# Mutations in a minibinder against a halobacterial ferredoxin subunit

The target was the ferredoxin subunit of a nitrite reductase or ring-hydroxylating dioxygenase from Halobacteria.

Target sequence: MTERYAIADVDEFDGDGSRVISEVEGQEIAVFRHEGEYYALANFCIHQAGPLCEGALSGSISTDEDGWDWVYDDEERYIVCPWHGWMFDIETGRSPKDERYAVPTYDAVVENGTVYAVR

Starting binder sequence: SKHRPPAKVKGTAKPGEKENLTISIEITDKNGDTISLSLNASPDNLDEIRKKLEELAKQFGIPDHLEAESVEDIEWFVKVVMALIIEKLKRQ

In silico complex, binder last:
């Protein structure tokens, strides 16, 4: 069965880059707003259980094809764990540090001005 | 934002001999002031490099706890610190 968890009203988000963290059935879930869309993921860093979604939002730095020059990319948004700096894509939950690692994400659905996380 | 970048970043990271990594970064803010970082990371100096990164990160309110067990960890943390600095400079 699909479970829906009410996280916040859309009015609680203060523009793009904002977030709301809510506890749902013993787990904290954060919803981020970016470019008019909502992204939901667990407030849990898989590295050492840090409060991932209390960290900063950022783009990322990657290396060009020659392996030497760094390129900053802010089209995708990442949450950076405030403990050890592990970084996770807010849409996919995957880490650019090591793609084998991911945090749980949820579908974010808006109905009647309320944002839900859907399992 | 392409049209009015508040800051410019130039960075390189090149492998050296025997697991060394040379990292050079320059960030120029919208006022023309620069932040420069030059590191030669190796298995022998990870604590020294970590401390330099923590001091830089503190200027920008970035993670208060870094762990570095390898040269690859250092490279990652430099990338994270730089990305967060860029974000903060974009908001100024």
């Amino acid at each position: 069965m699909t479970e829906r968890y009410a996280i916040a009203d859309v009015d609680e988000f203060d523009g793009d880059g904002s977030r709301v963290i809510s506890e749902v059935e013993g787990q904290e879930i954060a919803v981020f707003r970016h470019e008019g869309e909502y992204y939901a993921l667990a407030n849990f860093c898989i590295h050492q259980a840090g409060p991932l979604c209390e960290g900063a939002l950022s783009g990322s730095i990657s290396t060009d094809e020659d392996g030497w020059d760094w390129v900053y990319d802010d089209e995708e948004r990442y949450i950076v764990c405030p403990w050890h700096g592990w970084m996770f894509d807010i849409e996919t939950g995957r880490s650019p540090k090591d793609e084998r690692y991911a945090v749980p994400t949820y579908d974010a659905v808006v109905e009647n001005g309320t944002v839900y996380a859907v399992r | 934002s392409k049209h009015r970048p508040p800051a410019k970043v130039k960075g390189t990271a090149k492998p050296g001999e025997k697991e060394n990594l040379t990292i050079s970064i320059e960030i120029t803010d919208k006022n023309g002031d620069t932040i420069s970082l030059s590191l030669n990371a190796s298995p022998d100096n990870l604590d020294e490099i970590r401390k330099k990164l923590e001091e830089l990160a503190k200027q920008f309110g970035i993670p208060d706890h870094l762990e570095a067990e390898s040269v690859e960890d250092i490279e990652w943390f430099v990338k994270v610190v730089m990305a967060l600095i860029i974000e903060k400079l974009k908001r100024q």

All structures and outcomes here were computed predictions, and none was checked by experiment.

## W76→D

Replacing W76 in the binder's second helix with aspartate was predicted to be very harmful. The tryptophan had rested against target M87, P96 and K97, and the mutant could not be placed reliably on the target. A short, charged side chain probably could not cover this largely nonpolar patch, even with a lysine nearby.

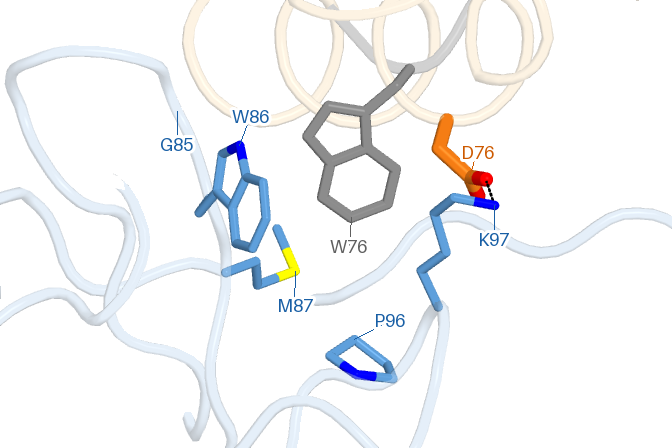
W76→D, with the old side chain in gray, the new one in orange and target residues including M87, P96 and K97 in blue. Dashes in these pictures mark polar contacts in a single prediction; some don't hold up in repeat predictions, and the text doesn't count them.

## K79→H

K79→H, in the same helix, was expected to hurt badly. The lysine had lain against target I61 and W70 while hydrogen bonding to T63, and no dependable binding geometry emerged with histidine. The ring may have lacked the reach and flexibility to fill both roles.

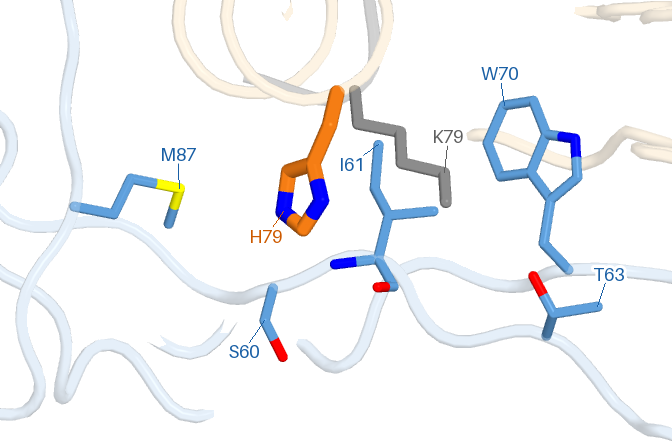
K79→H beside target I61, T63 and W70.

## W76→Q

Glutamine at binder position 76 was predicted to be harmful, and the modelled complex was uncertain. Since a neutral replacement also fell short, target M87, P96 and K97 seemed to favor a broad ring surface.

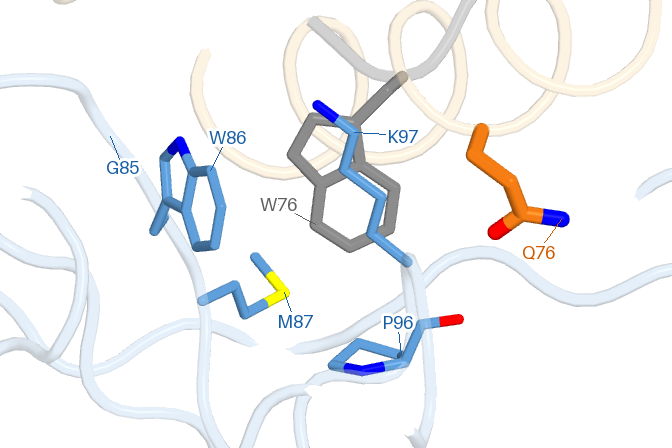
W76→Q near target M87, P96 and K97.

## E67→Y + K90→G

Together, E67→Y and K90→G were expected to hurt, leaving the starting design as the running best. Binder loop residue E67 had touched target H84, while K90, in the second helix, had formed a salt bridge with target D74 close to the like-charged R77. The mutant's placement was unreliable, and neither mutation could be singled out.

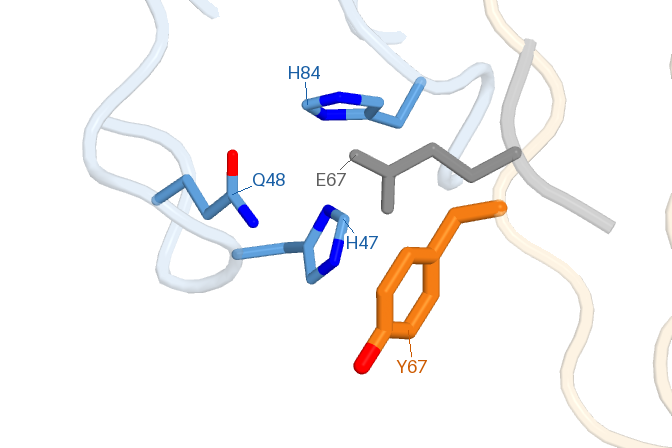
E67→Y with target H47, Q48 and H84.

## A83→V

A83→V, in the binder's second helix, was predicted to be helpful and entered the running best. Alanine had made a backbone hydrogen bond to target S58 and touched Y72, whereas valine lay along target S58, G59, S60 and I61. Its extra methyl groups probably fitted this stretch more closely. Binder E75 also gained hydrogen bonds to target T63 and W70, although binder E87 and K90 lost their polar links to target Y72, R77 and D74.

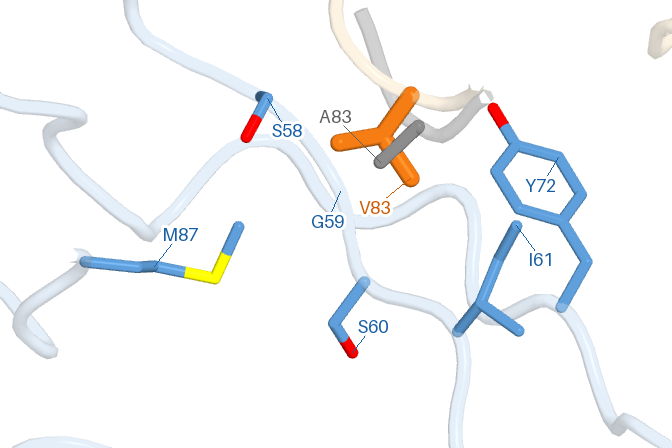
A83→V alongside target S58 through I61 and Y72.

## F77→N

Exchanging F77 in the same helix for asparagine was expected to help, and the mutation was carried forward. Phenylalanine had only grazed target H84, and asparagine made no lasting target contact. Binder H65 also lost its contact with that histidine, so the contacts did not explain the gain.

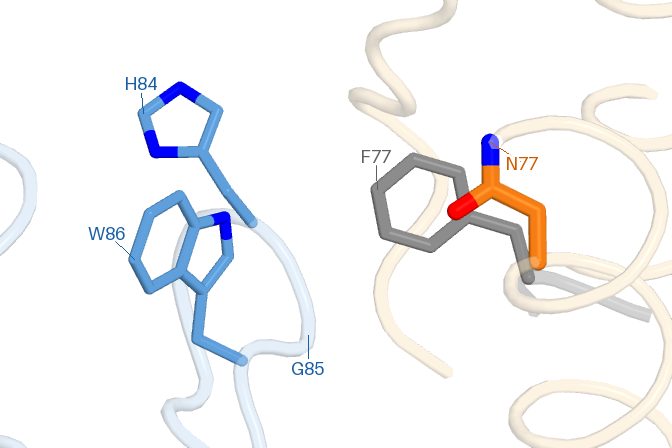
F77→N near target H84, G85 and W86.

## I23→Y

On the binder's second strand, I23→Y was predicted to be highly harmful. Both side chains met target W70, but with tyrosine, binder E75 lost its hydrogen bonds to target T63 and W70, and binder T12 left target D69. The larger ring may have disturbed the fit around the tryptophan.

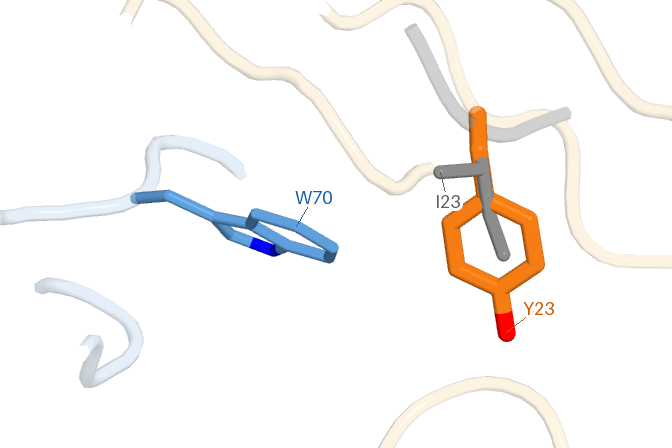
I23→Y next to target W70.

## R4→I + D64→I

The loop mutations R4→I and D64→I were predicted to be helpful as a pair, and both joined the running best. Binder position 4 had no persistent target contact before or after. D64 had none either, but I64 settled against target H84 and G85. Binder H65 gained a backbone hydrogen bond with target W83, and binder V80 reached target G85, while binder P63 left target P82. A nonpolar residue at 64 plausibly suited this target loop, though neither mutation was tested alone.

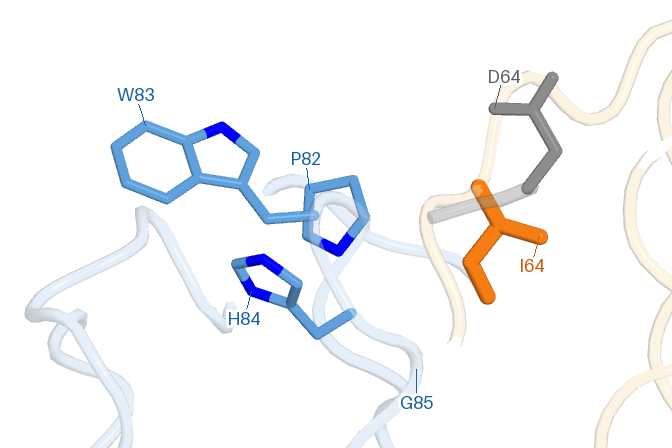
D64→I beside target P82, W83, H84 and G85.

## T12→L + W76→Y

The design with T12→L and W76→Y was predicted to be harmless but no better, so neither mutation was kept. On the binder's first strand, leucine only brushed target W68, D69 and W70, where threonine had packed against the first two. Binder Y76 retained contact with target M87 and K97 and hydrogen bonded to the backbone of target G85 and M87. Set against aspartate and glutamine, this suggested that an aromatic ring was what position 76 needed.

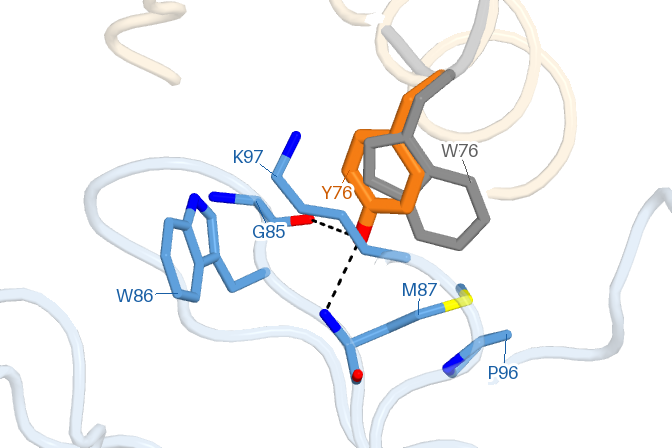
W76→Y with target G85, M87, P96 and K97.

## V9→I + V83→A

Combining V9→I with the reversion V83→A was expected to hurt. On the binder's first strand, I9 kept the contact with target Y72 and added I61. Binder A83, however, only skimmed the stretch that valine had covered, and binder E75 lost its hydrogen bonds to target T63 and W70. This agreed with the earlier benefit of valine, but the effect of I9 itself remained unknown.

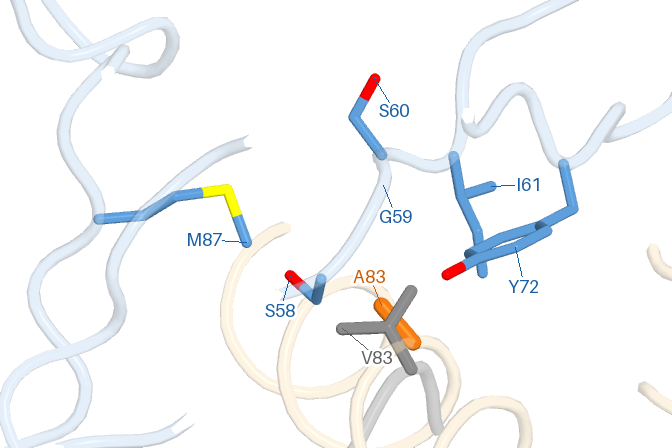
V83→A near target S58 through I61 and Y72.

## L66→Q

L66→Q was expected to make little difference and was not retained. Either residue in this binder loop made only glancing contact with target H84, which may explain the tolerance. Nearby, binder I64 traded its contact with target H84 for one with P82.

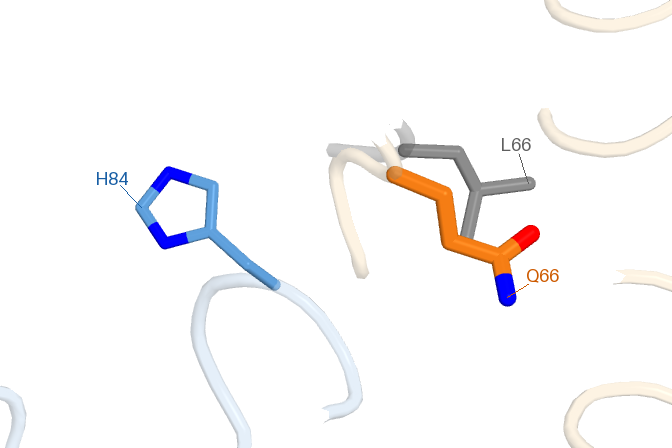
L66→Q next to target H84.

## V83→G + E87→V

In the binder's second helix, V83→G with E87→V was predicted to be severely harmful. V83 had covered target S58, S60 and I61, and binder E87 had touched target S58 and the like-charged E76. The mutant yielded no trustworthy complex, despite removing that possible repulsion. Glycine could have cost both packing and helix stability, but its effect was not separated from that of E87→V.

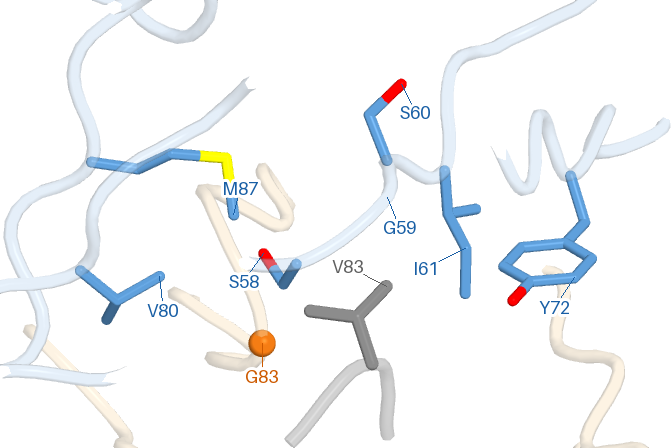
V83→G, laid onto the earlier design's pose, with target S58 through I61 and Y72.

## K79→Y

Tyrosine in place of binder K79 was expected to hurt greatly. It touched target I61 and M87 and hydrogen bonded to the I61 backbone, but gave up lysine's contacts with target W70 and T63. Binder I23 also parted from target W70, and binder E75 lost its hydrogen bonds to target T63 and W70. As with histidine, a ring seemed a poor substitute for a slender chain with a charged tip.

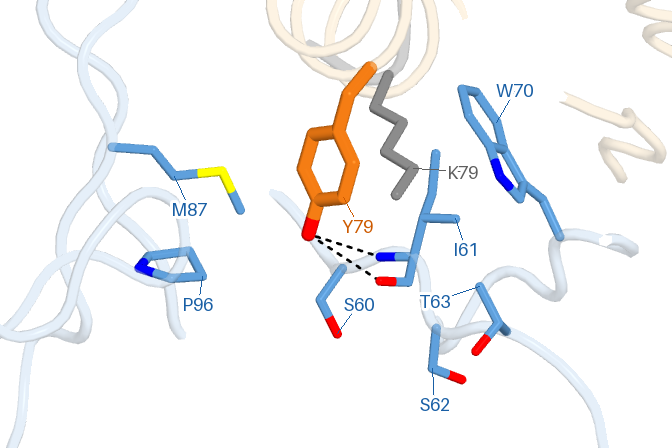
K79→Y among target I61, T63, W70 and M87.

## V78→L + K90→G

The helix mutations V78→L and K90→G were jointly predicted to be harmful. Binder position 78 contacted target W70 either way, while glycine removed the salt bridge that K90 now made with target E76. A new bridge between binder E87 and target R77 evidently did not compensate. The cause could have been the lost lysine, a looser helix end or the bulkier leucine.

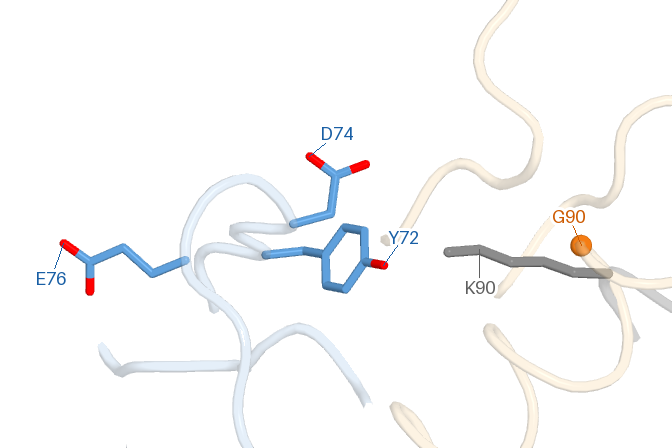
K90→G near target Y72, D74 and E76.

## I86→M

I86→M, also in the binder's second helix, was expected to hurt. Both residues leaned on target Y72, and the contacts offered no explanation for the decline.

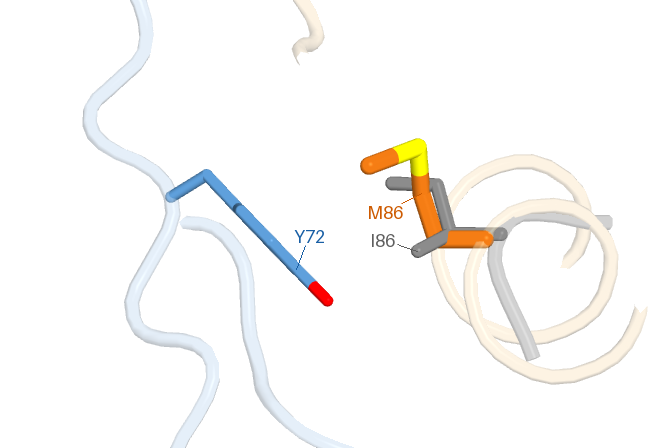
I86→M beside target Y72.

## G11→S + L84→I

Pairing G11→S with L84→I was predicted to be very harmful. On the binder's first strand, G11 had paired backbone to backbone with target W70, whereas serine pressed against that residue and hydrogen bonded to its backbone. In the helix, I84 lost leucine's contact with target V80. Contacts with target D69 and H84 also disappeared, as did binder E75's hydrogen bond to target T63. Crowding at the strand, lost helix packing or both may have been responsible.

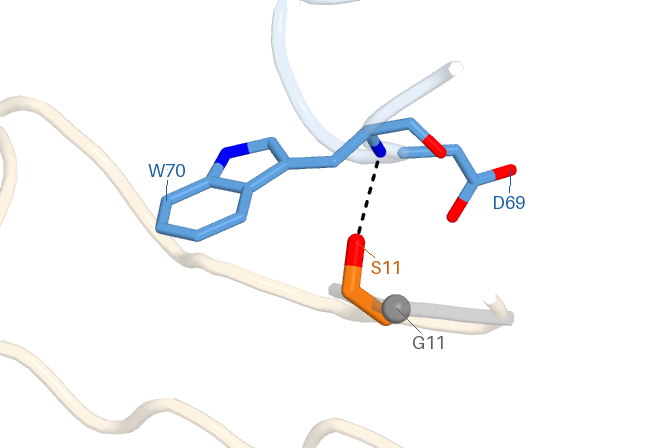
G11→S with target D69 and W70.

## R4→I + D64→I + F77→N + A83→V

The best design overall carried these four mutations. Together they were expected to help greatly relative to the start, and the interface was modelled with confidence.

Final binder sequence: SKHIPPAKVKGTAKPGEKENLTISIEITDKNGDTISLSLNASPDNLDEIRKKLEELAKQFGIPIHLEAESVEDIEWNVKVVMVLIIEKLKRQ

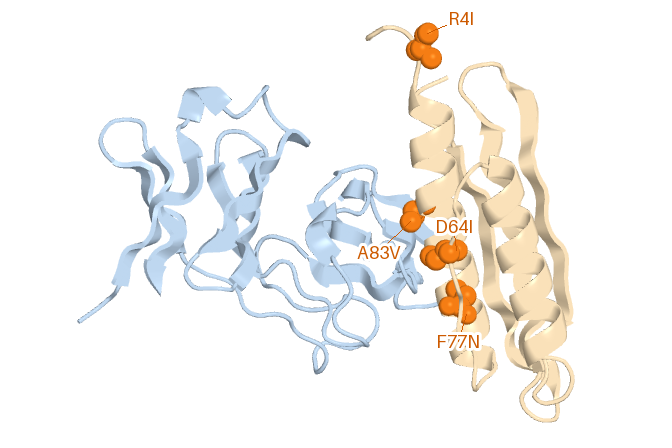
The final complex, with the target in pale blue, the binder in pale orange and the mutated side chains as orange spheres.

The predictions favored a binder that paired its backbone with target W68 and W70 through A13 and G11, and surrounded target W70 with aliphatic side chains at I23, I25 and V78. In the binder's second helix, they favored an aromatic residue at 76 against target M87 and K97, lysine at 79 across target I61, W70 and T63, and valine at 83 along target S58, S60 and I61. Isoleucine was preferred to methionine at 86. The best design also placed a loop bearing I64 against target W83 to G85, and paired binder K90 with target E76, although neither feature was tested alone.

The predictions argued against nonaromatic polar residues at binder position 76, rings at 23 or 79, and a smaller residue at 83. Glycine at 90 and serine at 11 were suspect only as parts of double mutations. Extra contacts did not guarantee a gain, and designs that lost binder E75's hydrogen bond to target T63 were consistently predicted to fare worse.